# Editing a nanobody against a Pseudomonas response regulator

The target is a response regulator from Pseudomonas, possibly just one domain of it.

Target sequence: MGAGPAVLHVLLVEDDSTLRLLACEAIEALGHRAHACESAEAAEQMLRANAFQVLLSDVGLGGRSGLELARQVRDEYSGMHLVLASGHAVDLTREGLGMARLLPKPYDLAQLSALLGELAK

Starting nanobody, numbered sequentially rather than by an antibody scheme: QVQLQESGGGLVQAGGSLRLSCAASGTVSRIIITGWYRQAPGKERELVAGIARSGRTAYADSVKSRFTISRDNAKNTVYLQMNSLKPEDTAVYYCAALVLGSGLFEYWGQGTQVTVSS

Structure prediction before any mutation:
């Protein structure tokens, strides 16, 4: 008996409420589960209370940056995939995040679908 | 394929109200989220409200508490009720739908003008 398709539980961190809804609904339409937060601080609370397979965080958050959040997740939640969304080039290796993926903004939902499909293998 | 037709725009005095309609046709069962965007002269288009297939909604901070998005599934129509209108709400308002097919596709209406006079 084989498992069904892998379902990722994604923690989405995005401070714009309309973009947060759009991305969350897209992730769920692609067959995954999403929890959405507006800040790194809210994401930290979610991580303490729930298990996730993927962090998908905007780099440019209103408070703590998504880079700071990703480094914390790298250190404290070693099984999670890290994805950072950014409108500018980021040297992830230099930021200590060589294991993370960069999703250039603006990304379309085909890019999101392909990324999640790769991670779900 | 999805087609979207906006209606309900017009001229209104500040403090007034308008209701925009977005009627969808085609493969409407595959729409996962419908949103209202607006574009004022010289400005970038912005997403001001969205409603998901699940019924979840979200609003830009600039319109929160004044605008309400809703859906009538029998008519395949999404509404944007705009209350307490301000001159800065003047824009072309566009309906857009995200549709799940062999991938995710975006479909847009032609837009409807809203003008709020002081």
């Amino acid at each position: 008996m084989g498992a069904g398709p892998a379902v990722l539980h994604v923690l989405l961190v995005e401070d714009d409420s309309t973009l947060r809804l759009l991305a969350c609904e897209a992730i769920e339409a692609l067959g995954h589960r999403a929890h959405a937060c507006e800040s790194a601080e809210a994401a930290e609370q979610m991580l303490r209370a729930n298990a996730f397979q993927v962090l998908l965080s905007d780099v440019g958050l209103g408070g703590r940056s998504g880079l700071e959040l990703a480094r914390q997740v790298r250190d404290e939640y070693s099984g999670m995939h890290l994805v950072l969304a950014s409108g500018h080039a980021v040297d992830l290796t230099r930021e200590g995040l060589g294991m993370a993926r960069l999703l250039p903004k603006p990304y379309d939902l085909a890019q999101l679908s392909a990324l999640l499909g790769e991670l779900a293998k | 394929q999805v087609q979207l037709q906006e209606s309900g725009g017009g001229l209104v005095q500040a403090g007034g109200s308008l209701r925009l309609s977005c009627a969808a046709s085609g493969t409407v069962s595959r729409i996962i989220i419908t949103g209202w965007y607006r574009q004022a002269p010289g400005k970038e288009r912005e997403l001001v409200a969205g409603i998901a297939r699940s019924g979840r909604t979200a609003y830009a901070d600039s319109v929160k508490s004044r605008f309400t998005i809703s859906r009538d599934n029998a008519k395949n129509t999404v509404y944007l009720q705009m209350n307490s209108l301000k001159p800065e709400d003047t824009a072309v308002y566009y309906c857009a739908a995200l549709v799940l097919g062999s991938g995710l596709f975006e479909y847009w209406g032609q837009g409807t003008q809203v003008t709020v006079s002081s």

All the structures and outcomes here are a model's predictions, and none has been measured in an experiment.

## Step 1: A to S at position 52, A to V at position 58

Q: In the binder's CDR2 loop, A52 rests against target E25, and A58 against target S17, T18 and L21. What happens when both grow a little?

A: The variant is far less likely to bind, by the model, and the starting design stays the running best. No reliable docked structure emerges. One or both alanines may sit too close to the target helix to allow extra atoms.

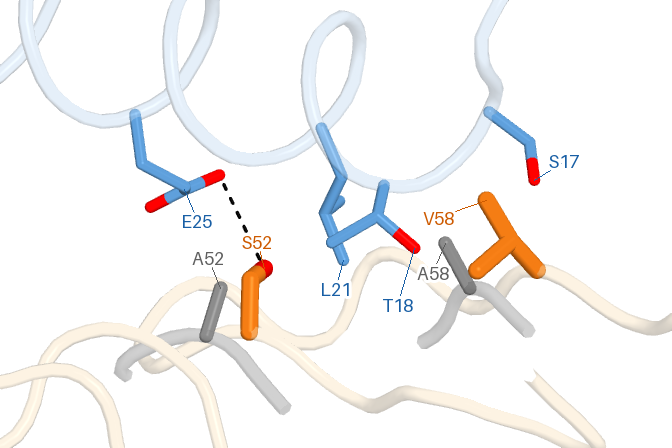
A to S at position 52 and A to V at position 58 near target S17, T18, L21 and E25, with old side chains gray, new ones orange and target residues blue. Dashes in these pictures mark polar contacts in a single prediction; the discussion ignores those that don't recur across predictions.

## Step 2: Y to T at position 59

Q: Binder Y59, in CDR2, makes a backbone hydrogen bond to target S17. How does a smaller threonine fare?

A: The edit is predicted to strengthen binding, and T59 joins the running best. The same hydrogen bond persists, so the contacts do not explain the gain.

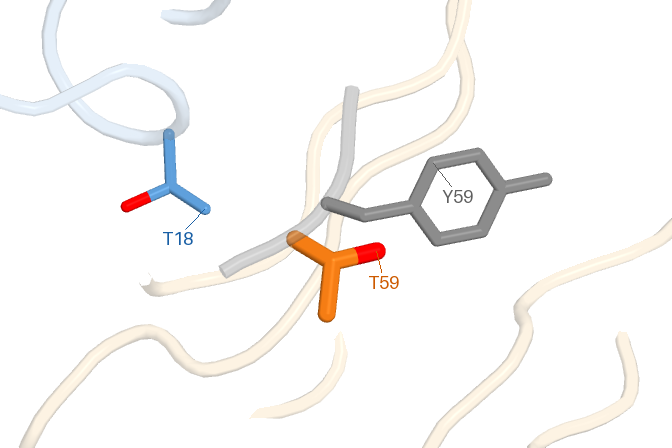
Y to T at position 59, beside target T18.

## Step 3: I to L at position 32

Q: Binder I32, in CDR1, leans on target A29. What does its isomer leucine do there?

A: It is predicted to be strongly deleterious and is dropped. The model cannot place this binder with confidence. Leucine is similarly greasy but branches farther from the backbone, so shape may be what matters.

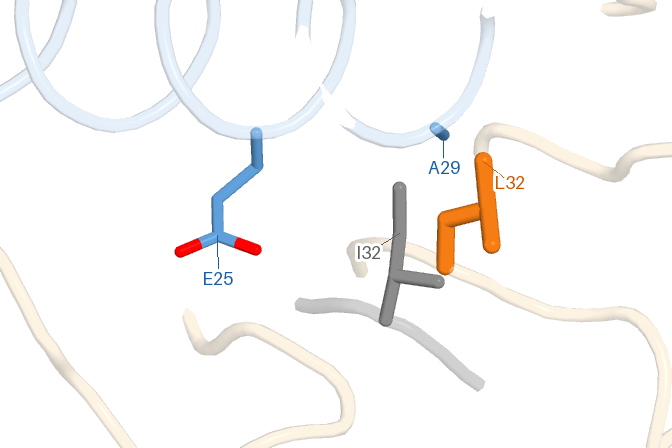
I to L at position 32, with target E25 and A29.

## Step 4: I to E at position 33, E to D at position 106

Q: Binder I33, in CDR1, lies against target L21 and L22, while E106, in CDR3, has no lasting partner. What if they become glutamate and aspartate?

A: Predicted binding weakens sharply, and neither edit is kept. Binder E33 retains only target L22, binder D106 sits against target D108, and several other contacts rearrange. A charge on a hydrophobic patch and two acids side by side are both plausible costs.

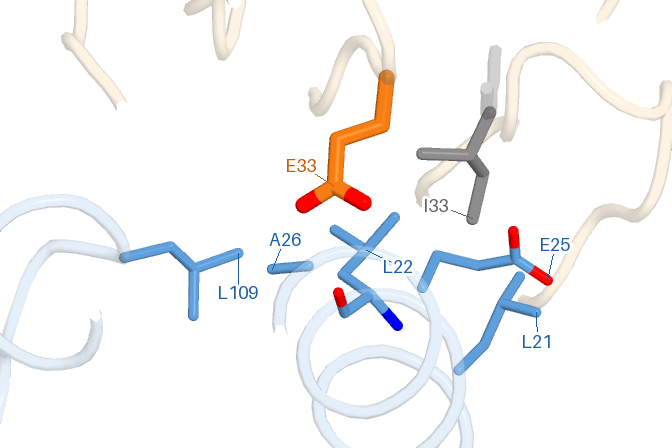
I to E at position 33, among target L21, L22, E25, A26 and L109.

## Step 5: L to V at position 104

Q: Binder L104, in CDR3, nestles against target A26, L30 and L109. What follows from shortening it to valine?

A: By the model, binding becomes much less likely, so L104 stays. There is no dependable structure to inspect, but valine may be too short to reach across this hydrophobic patch.

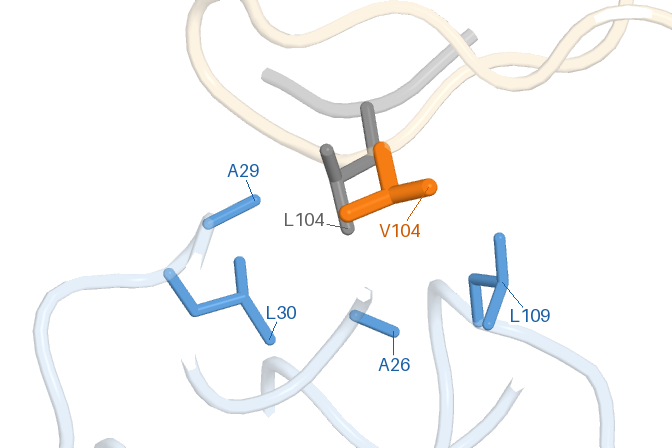
L to V at position 104, laid onto the earlier design's pose, with target A26, A29, L30 and L109.

## Step 6: I to V at position 32, E to W at position 106

Q: Binder I32 touches target A29, and binder E106 has no consistent contact. How do valine and tryptophan compare?

A: The pair is predicted to be beneficial, and both enter the running best. Binder V32 meets target E25 and A29, and binder W106 lies on target L22 and L109, although binder L98 loses a contact with target A26. Valine preserves isoleucine's branching near the backbone, while tryptophan covers hydrophobic surface. Either could contribute, since they were changed together.

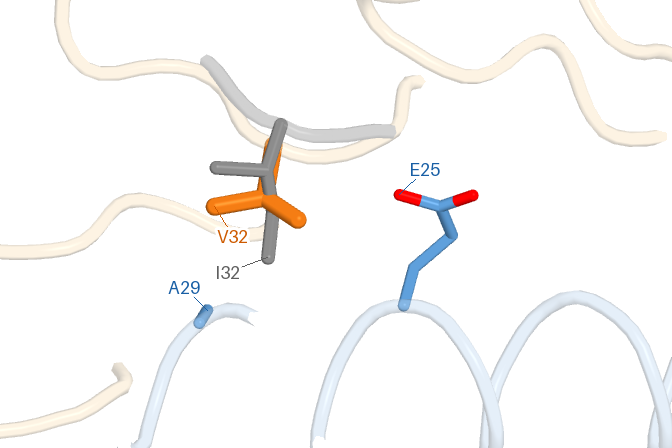
I to V at position 32, with target E25 and A29.

## Step 7: I to L at position 33, L to P at position 98

Q: Binder I33 contacts target L21 and L22, and L98, in CDR3, contacts target L109. What do leucine and proline do in their places?

A: They are predicted to weaken binding greatly and are discarded. The binder's placement becomes uncertain. Proline may distort the base of CDR3, and leucine may fit the target's leucine pair less well.

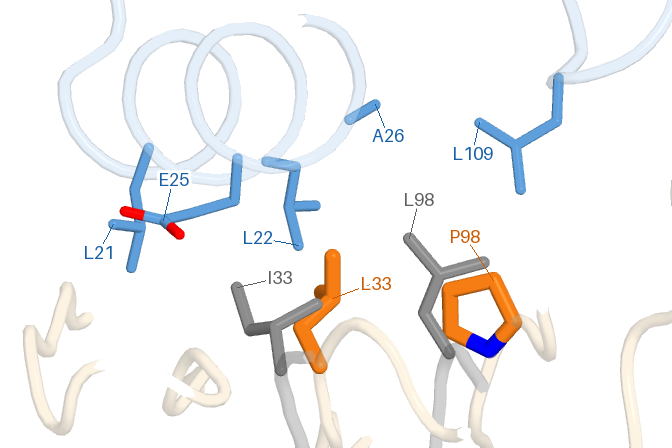
I to L at position 33 and L to P at position 98, with target L21, L22, E25, A26 and L109.

## Step 8: L to V at position 100, L to F at position 104

Q: In CDR3, L100 grazes target A29, while L104 sits on target A26 and L30. What if the first shrinks and the second turns aromatic?

A: The model finds this variant far less likely to bind, so both leucines remain. It offers no trustworthy complex. With step 5, this hints that position 104 is particular about size, though the other edit may share the blame.

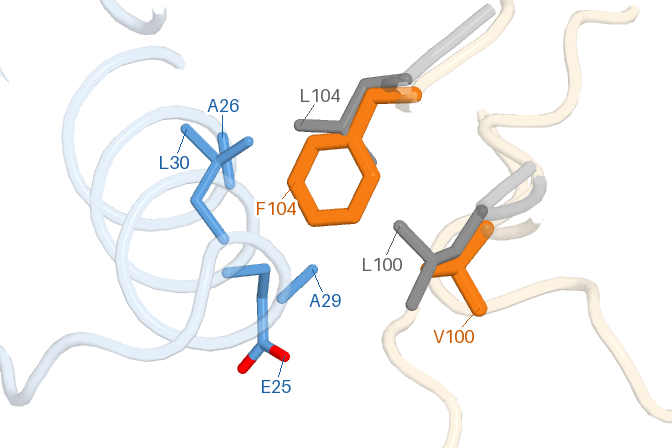
L to V at position 100 and L to F at position 104, laid onto the earlier design's pose, with target E25, A26, A29 and L30.

## Step 9: R to K at position 53

Q: Binder R53, in CDR2, makes no persistent contact with the target. Does lysine change anything?

A: The swap is predicted to be about neutral, and the running best keeps R53. Lysine finds no regular partner either, and conserving the charge outside the contact surface probably disturbs little.

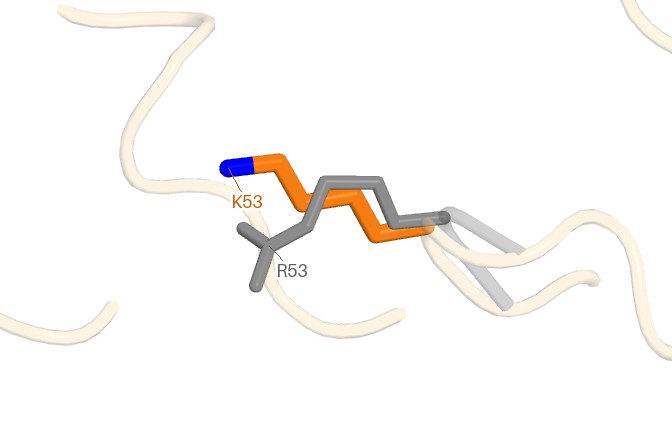
R to K at position 53, with no target residue near enough to draw.

## Step 10: A to G at position 58, W to F at position 106

Q: Binder A58 touches target S17, T18 and L21, and binder W106 touches target L22 and L109. What happens when both are trimmed?

A: The combination is predicted to be highly deleterious and is set aside. Binder G58 only brushes target T18 and L21, and binder F106 lies against target D108 instead of the leucines. Binder I33 also loses target L21. Looser hydrophobic packing at both sites is a likely cause.

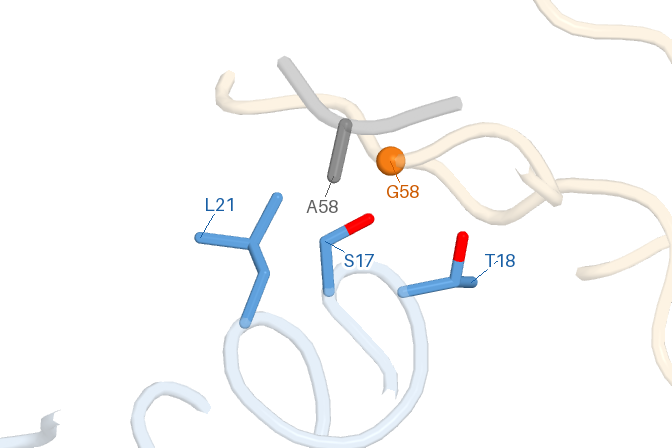
A to G at position 58, with target S17, T18 and L21.

## Step 11: A to N at position 58, L to Y at position 98

Q: Binder A58 faces target S17, T18 and L21, and binder L98 rests on target L109. How do larger, more polar residues fare?

A: Binding is predicted to be much weaker, leaving the running best unchanged. The model settles on no clear arrangement. Either residue could crowd its site or bury a polar group without a partner.

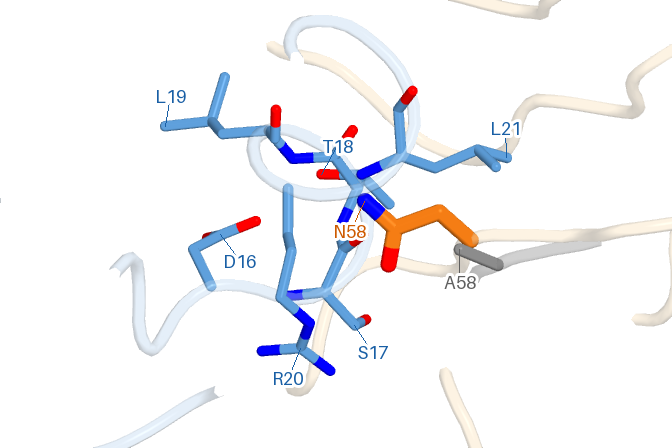
A to N at position 58, laid onto the earlier design's pose, with target D16 through L21.

## Step 12: V to N at position 32, A to R at position 52

Q: Binder V32 contacts target E25 and A29, and binder A52 also meets E25. What do asparagine and arginine bring near this acid?

A: They make binding far less likely, by the model, and neither is carried forward. No convincing docking results. Arginine can pair with glutamate but may lack room here, and asparagine gives up valine's nonpolar surface.

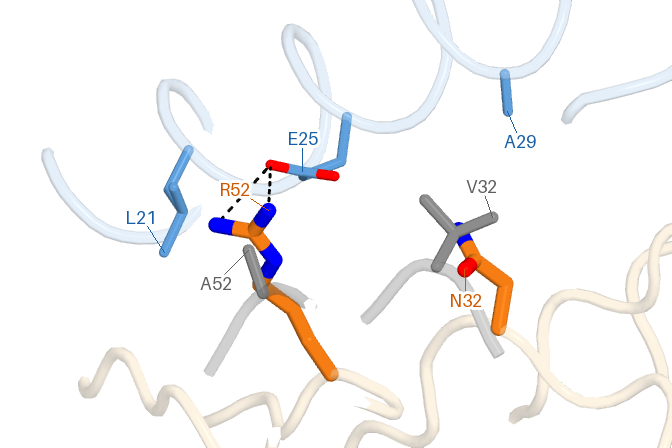
V to N at position 32 and A to R at position 52, with target L21, E25 and A29.

## Step 13: A to R at position 58

Q: What if binder A58, against target S17, T18 and L21, becomes arginine with no other edit?

A: This is predicted to weaken binding severely, so A58 stays. The complex is again unresolved. Every larger residue tried here has come with a steep loss, and this lone edit suggests that space is tight.

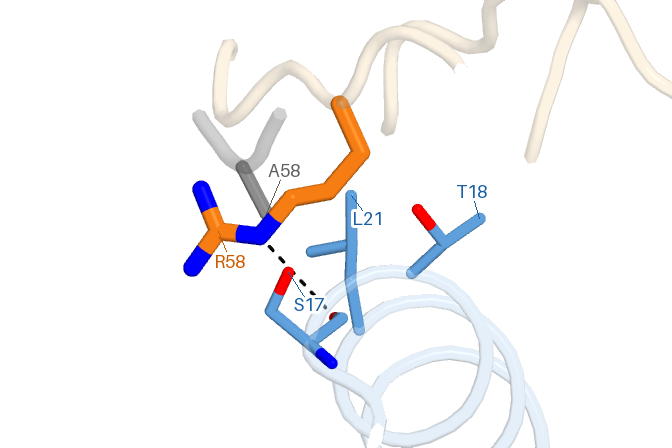
A to R at position 58, with target S17, T18 and L21.

## Step 14: A to G at position 58

Q: And if binder A58, at that same patch of target S17, T18 and L21, simply loses its methyl group?

A: Glycine is predicted to be deleterious, less drastically than arginine, and is not kept. The binder shifts, leaving G58 just skimming target T18. Binder T59 moves its hydrogen bond from target S17 to T18, and binder V32 and I33 lose target E25 and L21, respectively. New hydrogen bonds to target E25 and S113 apparently do not compensate. The methyl probably helps seat the binder.

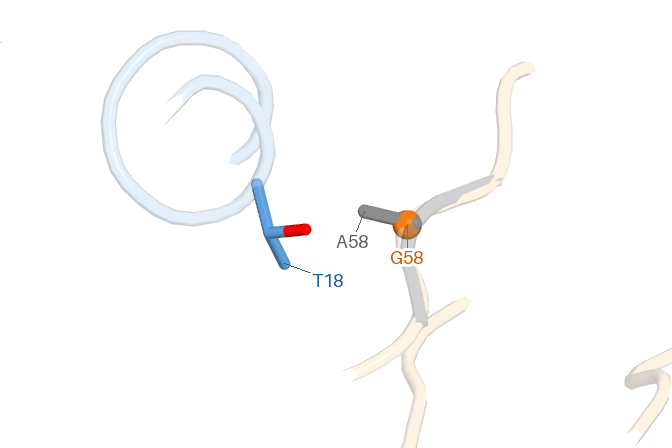
A to G at position 58 near target T18, with the old binder laid onto the new pose.

## Step 15: G to D at position 50, I to V at position 51

Q: In CDR2, G50 lightly touches target L21, and I51 has no regular contact. What do aspartate and valine do?

A: The model rates binding as much less likely, and both edits are dropped. It yields no reliable geometry. An acid beside a target leucine could be costly, but the two edits cannot be separated.

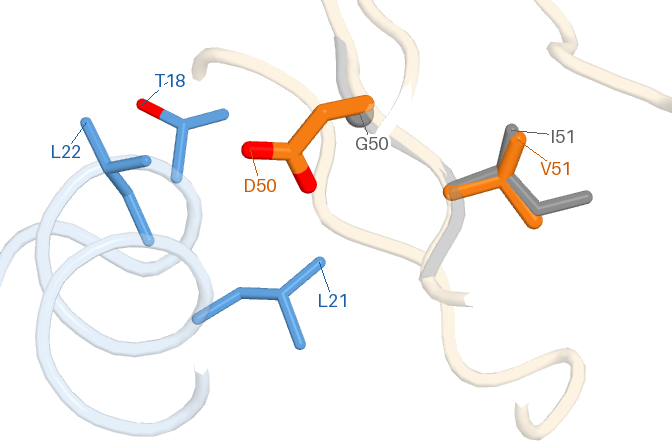
G to D at position 50 and I to V at position 51, laid onto the earlier design's pose, with target T18, L21 and L22.

## Step 16: A to G at position 58, L to V at position 100

Q: Binder A58 sits on target S17, T18 and L21, and binder L100 just reaches target A29. What if both get smaller?

A: A large weakening of binding is predicted, so the running best stands. Binder G58 makes only glancing contact, and binder V32, I33 and T59 lose the same partners as in step 14. The loss exceeds that of glycine alone, implying a cost from V100, yet it still grazes target A29 and the contacts do not show why.

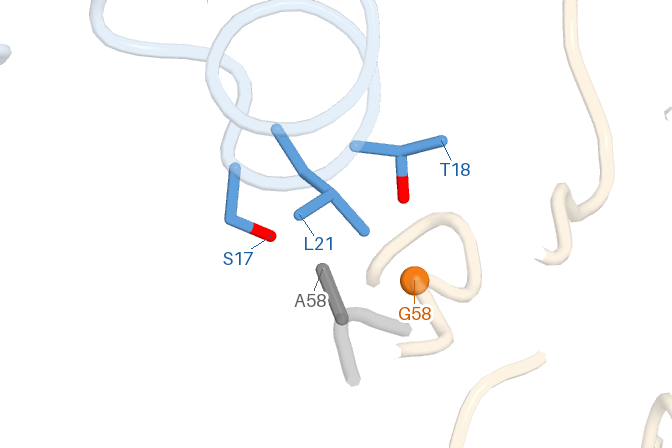
A to G at position 58, beside target S17, T18 and L21.

## Step 17: T to N at position 59, W to M at position 106

Q: Binder T59 has a backbone hydrogen bond to target S17, and binder W106 covers target L22 and L109. How do asparagine and methionine compare?

A: Together they are predicted to be strongly deleterious, and neither is kept. Binder N59 bonds to target T18 instead, and binder M106 finds no stable contact. Binder I33 loses target L21, and binder A58 loses target S17. As in step 10, removing the broad ring may matter, though it is not tested alone.

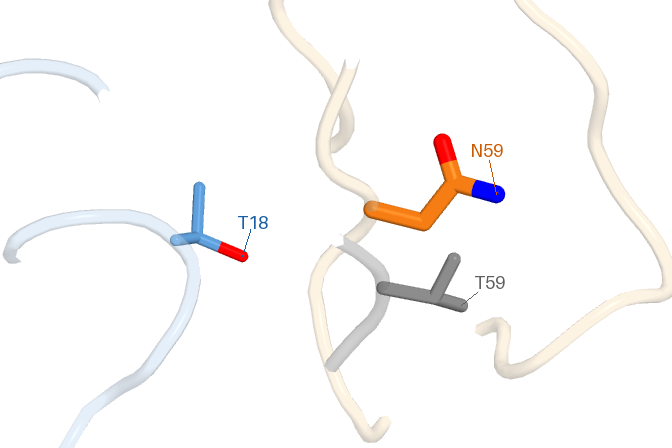
T to N at position 59, beside target T18.

## Step 18: G to L at position 50, T to Y at position 57

Q: Binder G50 and T57, both in CDR2, only brush target L21. What happens with bulkier leucine and tyrosine?

A: The variant is more likely to bind, by the model, and becomes the running best. Binder L50 presses against target T18 and L22, binder I33 gains target E25, and binder Y57 still only grazes target L21. Leucine plausibly fills a hydrophobic gap that aspartate would suit poorly, though tyrosine may also contribute.

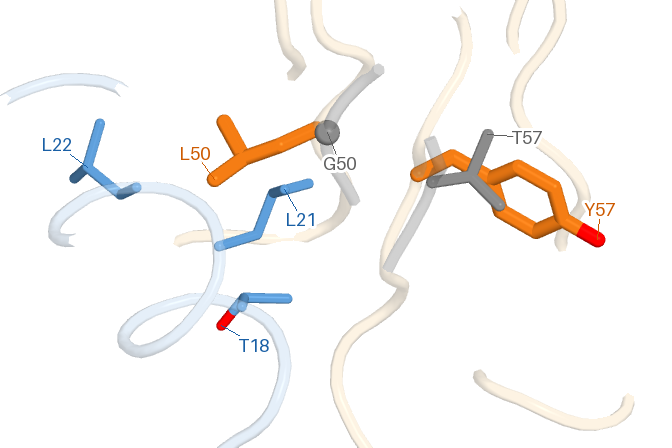
G to L at position 50 and T to Y at position 57, with target T18, L21 and L22.

## The final design

The overall best carries V32, L50, Y57, T59 and W106 from steps 2, 6 and 18. By the model, it is far more likely to bind than the starting nanobody, and its interface is confidently predicted.

Final sequence: QVQLQESGGGLVQAGGSLRLSCAASGTVSRIVITGWYRQAPGKERELVALIARSGRYATADSVKSRFTISRDNAKNTVYLQMNSLKPEDTAVYYCAALVLGSGLFWYWGQGTQVTVSS

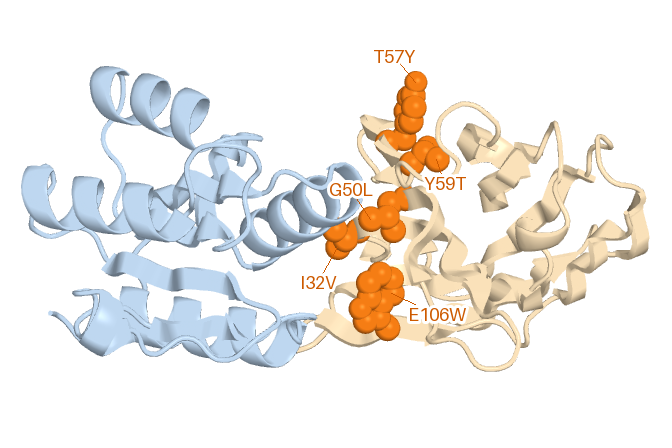
The final complex, with the target pale blue, the binder pale orange and side chains that differ from the start as orange spheres.

## What this target wants from a binder

The predictions favor closely fitted hydrophobic side chains along the target's helical face from S17 to L30, extending to L109. Binder I33, L47, L50 and W106 together cover target T18, L21 and L22. Binder L104 rests on target A26 and L30, and binder L98 on target L109. Against target A29, position 32 does best with a residue branched near the backbone, valine or isoleucine.

Where CDR2 approaches the helix, the predictions favor alanine at position 58 and, on weaker evidence, at 52. Polar contacts complete the interface: binder R56 forms a salt bridge with target E25, and binder T59 a backbone hydrogen bond with target S17. Binder L47 and R56 were never edited, and V32, L50, Y57 and W106 arrived in pairs, so their individual worth is uncertain.

The predictions argue against enlarging or removing the side chain at binder position 58, leucine at 32 and valine at 104. Paired edits also caution against acids at 33 or 50, facing the target's leucines, and against replacing binder L98, L100 or W106.